# Fitting a minibinder to a bacterial deaminase

How does a small helical protein cover a greasy patch while also satisfying the charges and bare backbone around it? That is the problem posed by this site on a bacterial CMP/dCMP-type deaminase domain-containing protein, where aromatic and aliphatic side chains lie among lysines, arginines and an exposed stretch of strand.

The target sequence is: MATGMKEKWIQLALRLAEATAPTSTDRYHKVGCAILRQEGSVCGIGFNGQPPGVDLTDDEALHRDFRRRLTTHAESNALAFCKPGEPYLLAVTLPPCDRCLVDAVRYGVKIIVCRPSPEPDTHPVPHELAKRLKVEIRVIERD

The starting binder, a three-helix design of 64 residues, is: MTDEEKRELYERLSAREQRELEQAAIDEANRQIRLAGSDPDNPTAAEILLAAIERAFARALKRQ

Here is the predicted structure of the unmutated complex.
Amino acid sequence: MATGMKEKWIQLALRLAEATAPTSTDRYHKVGCAILRQEGSVCGIGFNGQPPGVDLTDDEALHRDFRRRLTTHAESNALAFCKPGEPYLLAVTLPPCDRCLVDAVRYGVKIIVCRPSPEPDTHPVPHELAKRLKVEIRVIERD
Amino acid sequence: MTDEEKRELYERLSAREQRELEQAAIDEANRQIRLAGSDPDNPTAAEILLAAIERAFARALKRQ
Repeated sequence: MATGMKEKWIQLALRLAEATAPTSTDRYHKVGCAILRQEGSVCGIGFNGQPPGVDLTDDEALHRDFRRRLTTHAESNALAFCKPGEPYLLAVTLPPCDRCLVDAVRYGVKIIVCRPSPEPDTHPVPHELAKRLKVEIRVIERD
Repeated sequence: MTDEEKRELYERLSAREQRELEQAAIDEANRQIRLAGSDPDNPTAAEILLAAIERAFARALKRQ
């Protein structure tokens, strides 16, 4: 079945994701996400950070693995506003991890667009998993 | 309001208030997209979310 969305909606979604990223409470990577329905309305926005009521100690913040266990992802936070079946396009300012990719597909996302990572070895684009899940994933350079 | 001021305000909000702020930003973004006629080339499109975030933060601050 043909699926598609106007390129201008894709660009808008990326701009919205970038607009929400600076609010992130994460100390290392501020990630933003915006999710659109197929007709272009917004069903979710989110940014990464700790759950409400969770403050990292200085020691916890220095330990990358522990810090990451306590950090919610922008995609998950944005999906929380959506009903399954509403999402169509997910725009995120960093490539999604495997878990977020699977969750997005569970909600009905067909197209994911993301910005390239400044650290691609630690944030690879999950092209093979996206192919397996039959979801389009595109990396779009910043202007 | 600076990004740091927004983060500091956000961190002081309860979980419910944070969700209300985020929902208000979504609602405002959709209102502005509808007013623009669903035309993403409208020069105010990216400013829509920023303005919605600013209004939501201003509303949350007023309640404190």

All structures and mutation effects here are inferred from computer predictions, not measured. Each mutant is made from and compared with the baseline, the best design so far. Mutations always refer to the binder.

## N30V and D41Y

Does this mutant gain or lose affinity? It is predicted to lose a great deal.

In the baseline, binder N30 on helix 2 hydrogen-bonds to the backbone of target V42, and binder loop residue D41 forms a salt bridge with target K8. Valine's side chain cannot hydrogen-bond and tyrosine has no charge, so either change could be responsible.

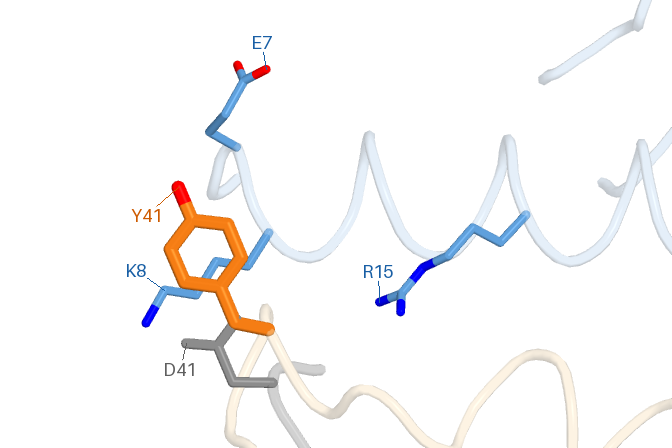
D41Y overlaid on the baseline pose near target E7, K8 and R15, with the old side chain gray, the new one orange and target residues blue. Here and below, any dashes link polar atoms that lie close in one sampled model; the text goes by what most predictions agree on, which may be fewer bonds.

## D3I and P40W

Would these mutations make the binder hold on more firmly? No, its predicted hold is far weaker.

Binder D3 only grazes target P22, but the binder's P40 nestles against target K8, W9 and L12, with a backbone hydrogen bond to R15. Tryptophan may crowd that spot, or the loop may need proline's rigidity.

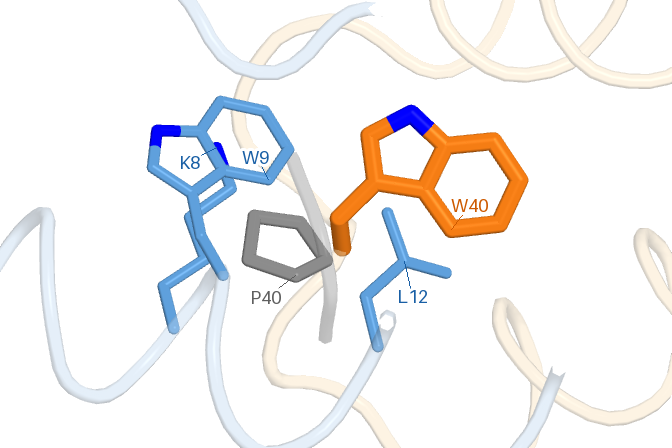
P40W beside target K8, W9 and L12.

## Y10F and I33V

Which way does this pair shift affinity? Sharply downward, according to the prediction.

Binder Y10 on helix 1 rests on target F47, while binder I33 on helix 2 meets target W9 and L12. The mutations remove just a hydroxyl and a methylene group, which suggests that at least one position needs a close fit.

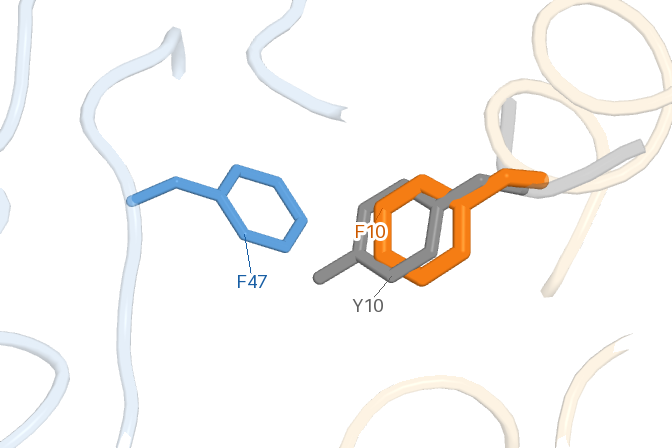
Y10F overlaid on the baseline pose beside target F47.

## A46S and L49M

Does this mutant show enhanced affinity? No, its computed affinity is diminished.

On binder helix 3, A46 lies against target R15, and L49 against target L16 and A19. Serine is more polar and less suited to a helix than alanine, and methionine is more flexible than leucine. Either might loosen the packing.

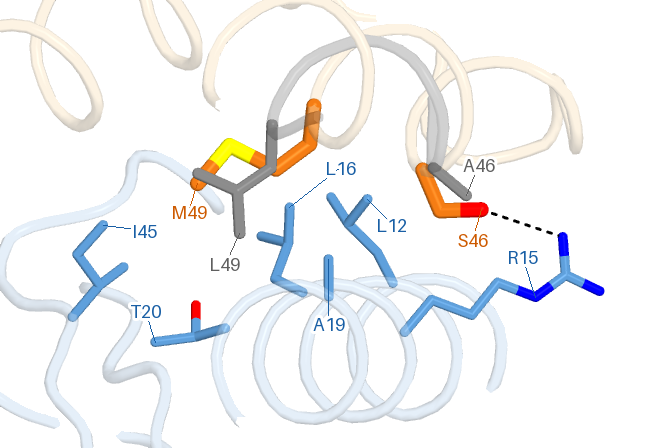
L49M and A46S with target L12, R15, L16 and A19.

## E22D and N30T

Does this pair favor or disfavor binding? It strongly disfavors binding in the model.

Binder E22 reaches target F81, and aspartate is a carbon shorter. Threonine keeps position 30 polar, but may not reach the backbone of target V42 as asparagine does. Both changes fall in helix 2, and their effects cannot be separated.

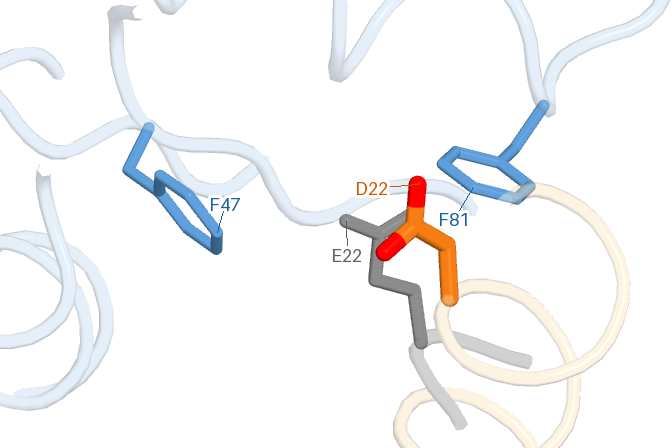
E22D near target F47 and F81.

## Q23I and L49Y

Is affinity gained or lost here? The prediction is a loss.

Binder Q23 leans on target F81, and isoleucine replaces its flexible arm with a shorter, branched one. Tyrosine puts a large ring where binder L49 meets target L16 and A19. Shape may be the trouble, though the mutant has no reliable modeled placement to confirm it.

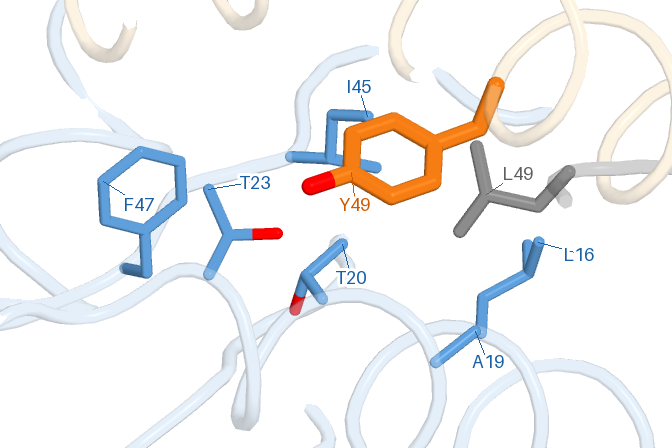
L49Y among target L16, A19, T20, T23, I45 and F47.

## R7K and I26F

Would the binder grip more firmly with this pair? No, it is expected to grip much less firmly.

Binder R7 only brushes target T23 and S24, and lysine preserves its charge. Binder I26 sits against target V42, G44, I45 and F81, a hollow that may not suit a flat phenylalanine ring.

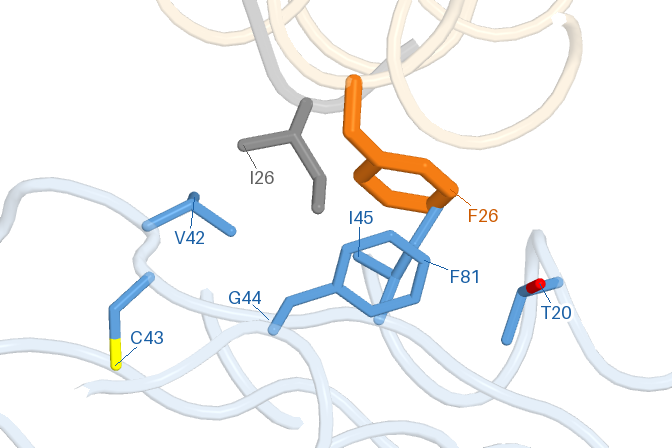
I26F overlaid on the baseline pose among target V42, G44, I45 and F81.

## P40Y and F57L

In which direction does affinity move? Predicted affinity drops steeply.

The binder loop again loses the proline that fits against target K8, W9 and L12. On helix 3, leucine also shrinks the side chain that touches target T23. A distorted loop, reduced packing or both could account for the drop.

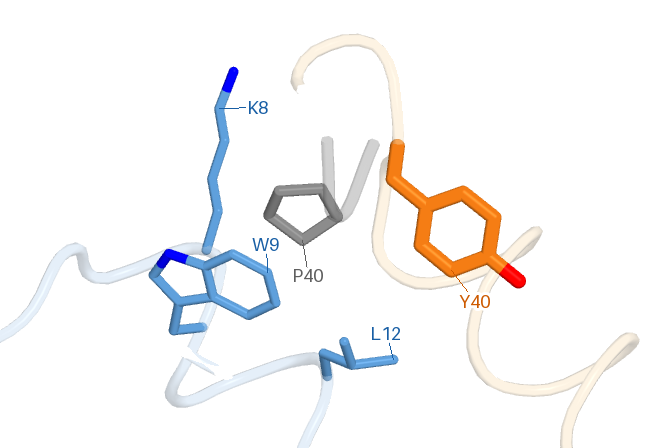
P40Y overlaid on the baseline pose near target K8, W9 and L12.

## R19K and I26L

Is affinity enhanced over the baseline? No, it is predicted to be greatly diminished.

Binder R19 makes only glancing contact with target P52 and F81, so suspicion falls on I26L, although it is not tested alone. Leucine matches isoleucine in size but branches farther out. Together with I26F, this suggests that the hollow beside target I45 is selective about shape.

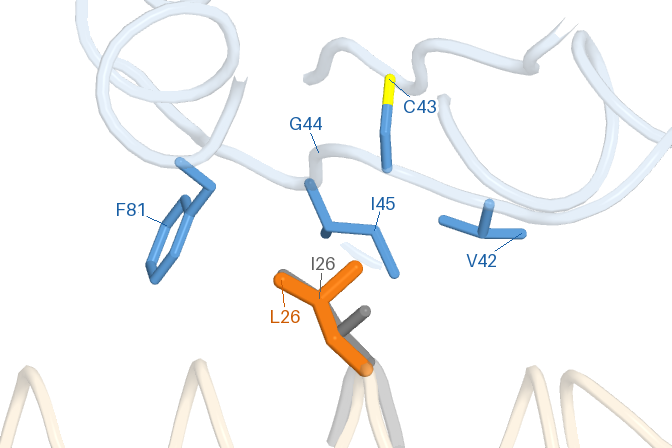
I26L with target V42, C43, G44, I45 and F81.

## E11Y and S38V

Do these mutations favor or disfavor binding? Neither, as predicted binding is about the same.

Binder E11 touches target T25, whereas the new tyrosine lies against target D55. Binder S38 rests on target W9, while valine only skims W9 and L12. Elsewhere, binder R19 settles onto target F81. These exchanges may roughly cancel, and the starting design remains the baseline.

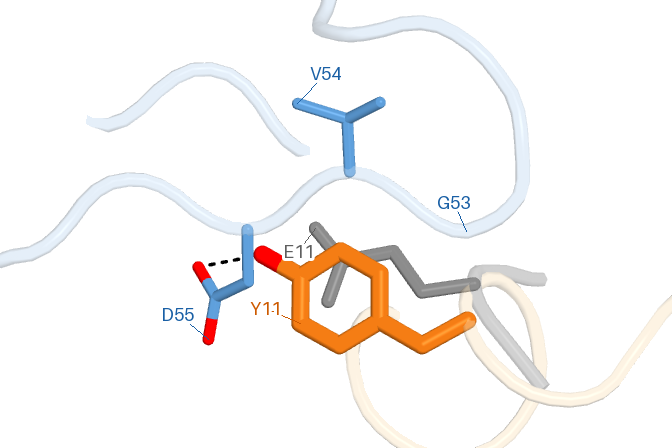
E11Y near target G53, V54 and D55, with the old binder overlaid on the new pose.

## Q23M and N30I

Does this mutant gain affinity or lose it? It loses heavily in the prediction.

Methionine could plausibly take over binder Q23's contact with target F81. Isoleucine, however, cannot replace binder N30's hydrogen bond to target V42. Covering a polar backbone group without offering it a partner is generally costly, making N30I the likelier cause.

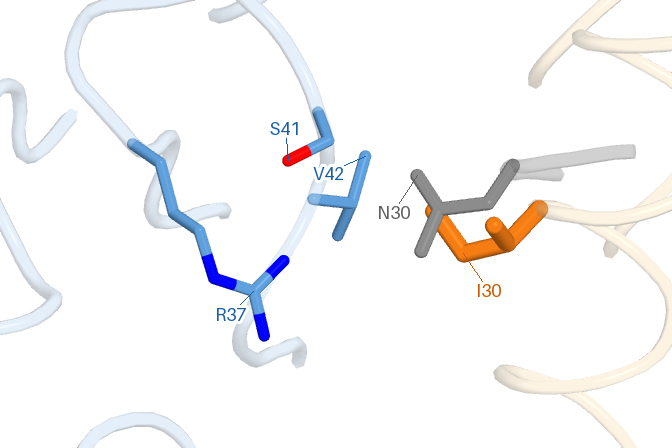
N30I overlaid on the baseline pose near target R37, S41 and V42.

## N30E and D41Q

Would this version hold the target more firmly? No, the modeled hold is far weaker.

Both positions stay polar, but glutamate is longer than asparagine and lacks its hydrogen-bond donor, which may matter at the backbone of target V42. Glutamine removes the charge that pairs with target K8. Polarity alone appears insufficient.

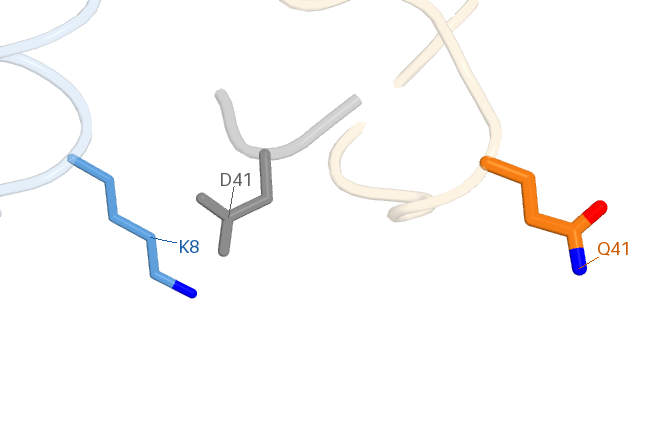
D41Q overlaid on the baseline pose beside target K8.

## N30Y and I53Q

Where does this pair send affinity? Far downward, by the prediction.

Tyrosine's hydroxyl probably sits too far out to reproduce binder N30's bond to target V42. Binder I53 has little contact with target A19 and T20, though glutamine could disturb the binder's own packing. Every N30 replacement so far fares badly, always alongside another mutation.

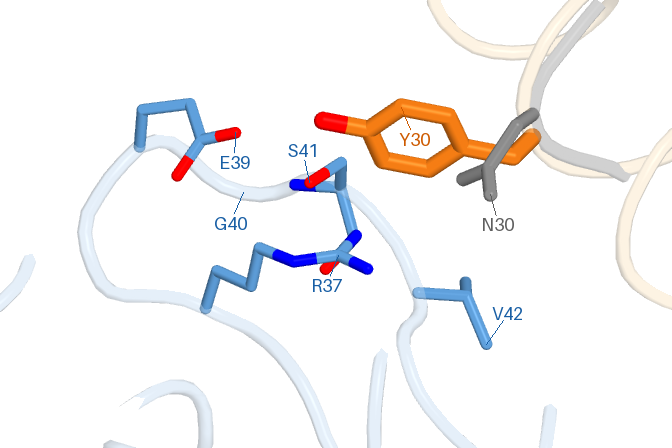
N30Y overlaid on the baseline pose near target R37, G40, S41 and V42.

## D3I and P40F

Does this mutant improve on the baseline's affinity? No, predicted affinity is lower.

Binder position 3 lies at the fringe, near target P22, while phenylalanine replaces the proline against target K8, W9 and L12. The loss is milder than with D3I and P40W, so the smaller ring may be easier to accommodate.

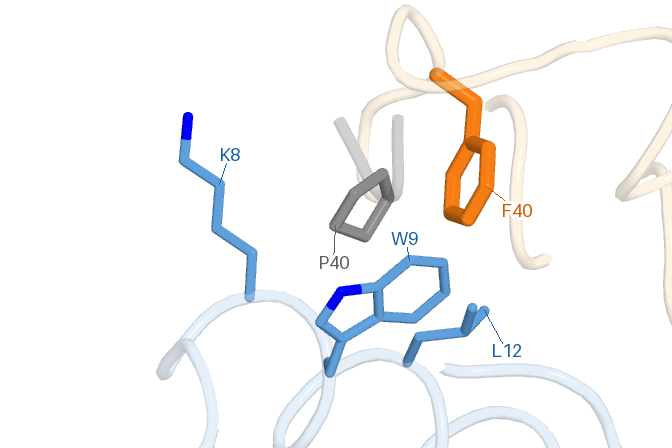
P40F overlaid on the baseline pose beside target K8, W9 and L12.

## P40V and D41F

Is binding favored or disfavored? It is predicted to be strongly disfavored.

These adjacent mutations remove both the loop's proline and the charge that pairs with target K8. Valine is close to proline in size, so bulk at position 40 is unlikely to explain every loss. Altered loop shape would fit all the replacements so far.

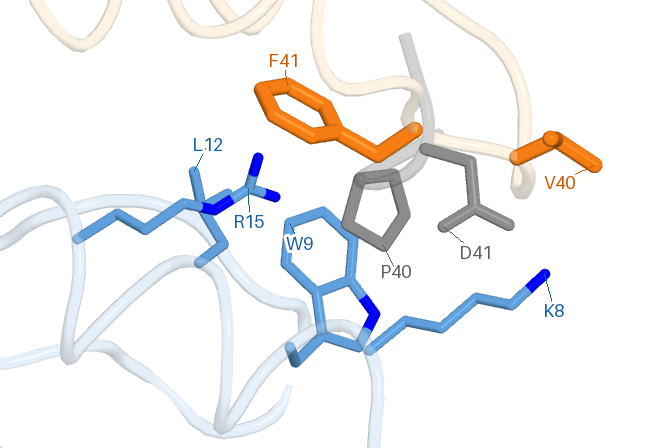
P40V and D41F overlaid on the baseline pose with target K8, W9, L12 and R15.

## E22M and A45E

Does this pair bring a gain or a loss of affinity? It brings a predicted gain, and the mutant becomes the baseline.

Where binder E22 touches only target F81, methionine lies across I45, F47 and F81. A flexible, uncharged side chain suits this hydrophobic patch and avoids the cost of stripping water from a carboxylate.

Binder position 45 gives up its contact with target L12, and the glutamate finds no lasting partner. Meanwhile, binder L49 picks up target L12, and binder R19 gains target F81. The contacts point toward E22M, but neither mutation is tested alone.

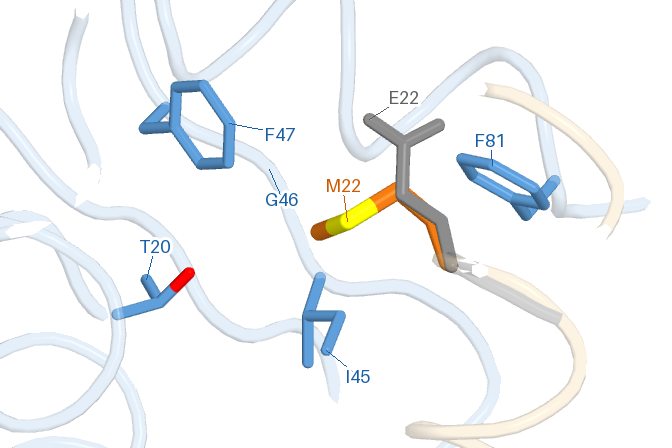
E22M with target I45, G46, F47 and F81.

## N42D and K62Y

Would adding these make the binder hold on more firmly? Yes, far more firmly in the prediction, and both join E22M and A45E in the baseline.

Near the end of helix 3, binder K62 has no persistent target contact. Tyrosine hydrogen-bonds to the backbone of target A19 and rests against T23, a setting that suits a ring with a polar tip. Binder position 42 has no stable partner before or after.

The whole binder also shifts. Its K6 now lies against target P22, its R7 makes a backbone-to-backbone hydrogen bond with that proline, and its Y10 reaches target T23. Binder L49 leaves target L12, and binder F57 leaves target T23. The tyrosine may anchor this arrangement, though N42D could contribute through the loop.

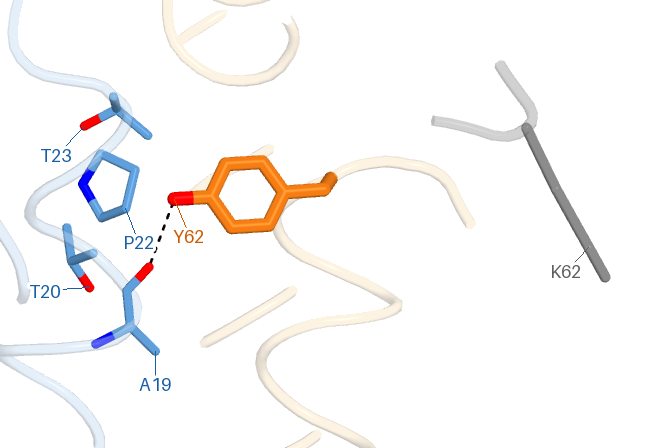
K62Y near target A19, T20, P22 and T23, with the old binder overlaid on the new pose.

## E11W and P40V

Which way does affinity go with this pair? Predicted affinity falls sharply, so the baseline stands.

Tryptophan keeps binder position 11 against target T25, and position 40 now only grazes target K8, whether proline or valine. The losses lie elsewhere. Binder K6 and R7 let go of target P22, although R7 gains target T23, and binder D39 loses its salt bridge with target K6. The harm therefore looks indirect.

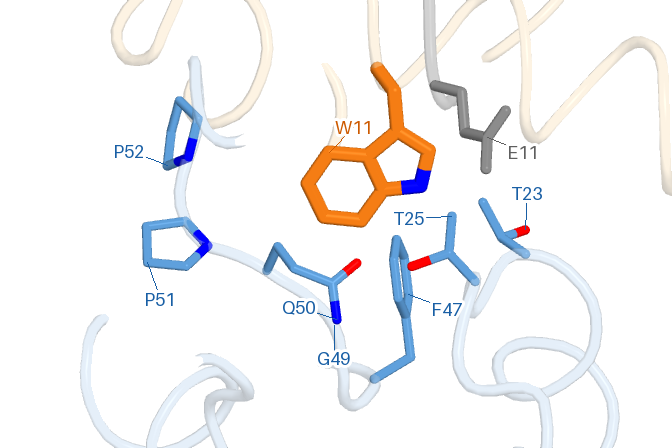
E11W among target T23, T25, F47 and P52.

## E11W and Q18E

Does this mutant have enhanced affinity? No, its computed affinity is much diminished, and neither mutation is kept.

Here binder W11 leaves target T25 for D55 and forms a backbone hydrogen bond with target G53. Binder E18 rests on target P52, which glutamine only brushes, and binder P40 gains target K8. Yet binder D3, K6 and R7 all lose their contacts with target P22. Both E11W mutants disturb that region, suggesting that the bulky ring displaces helix 1.

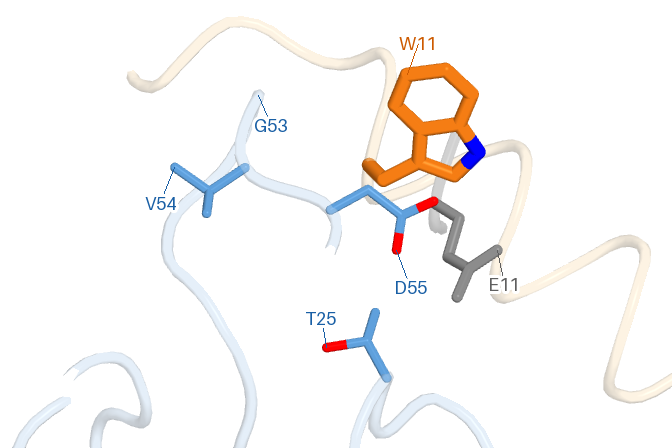
E11W near target T25, G53, V54 and D55.

## The design with E22M, N42D, A45E and K62Y

The best design carries these four mutations and is predicted to bind far better than the starting one.

Its sequence is: MTDEEKRELYERLSAREQRELMQAAIDEANRQIRLAGSDPDDPTEAEILLAAIERAFARALYRQ

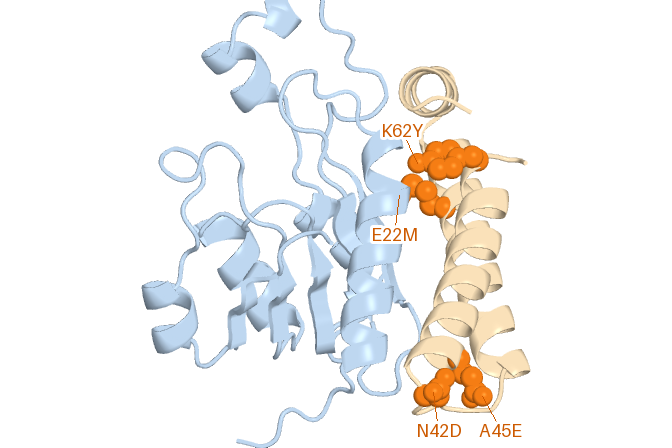
The final complex, with the target pale blue, the binder pale orange and the side chains changed by E22M, N42D, A45E and K62Y as orange spheres.

## What this target wants from a binder

On binder helix 2, the predictions favor well-fitted hydrophobic side chains beside a precise polar contact. That means flexible methionine at 22 over target I45, F47 and F81, isoleucine at 26 in the neighboring hollow, and asparagine at 30 bonding to the backbone of target V42. Binder I33 extends the packing to target W9.

On helix 3, the favored design has tyrosine at 62 to meet target A19 and T23. Binder L50, I53, F57 and L61 cover the target helix from L12 to T20. Acidic residues answer the nearby positive charges: binder E47 and E54 pair with target R15, and the binder's loop residue D39 pairs with target K6 and K8. On helix 1, the predictions favor keeping binder D3, K6 and R7 against target P22, and binder Y10 against target T23 and F47.

They argue against replacing binder N30, reshaping I26, removing the proline at 40 or placing tryptophan at 11. Because every mutant changes two residues, these preferences remain inferences. Taken together, they suggest that added hydrophobic surface helps only where its shape fits and the hydrogen bonds to the target's backbone survive.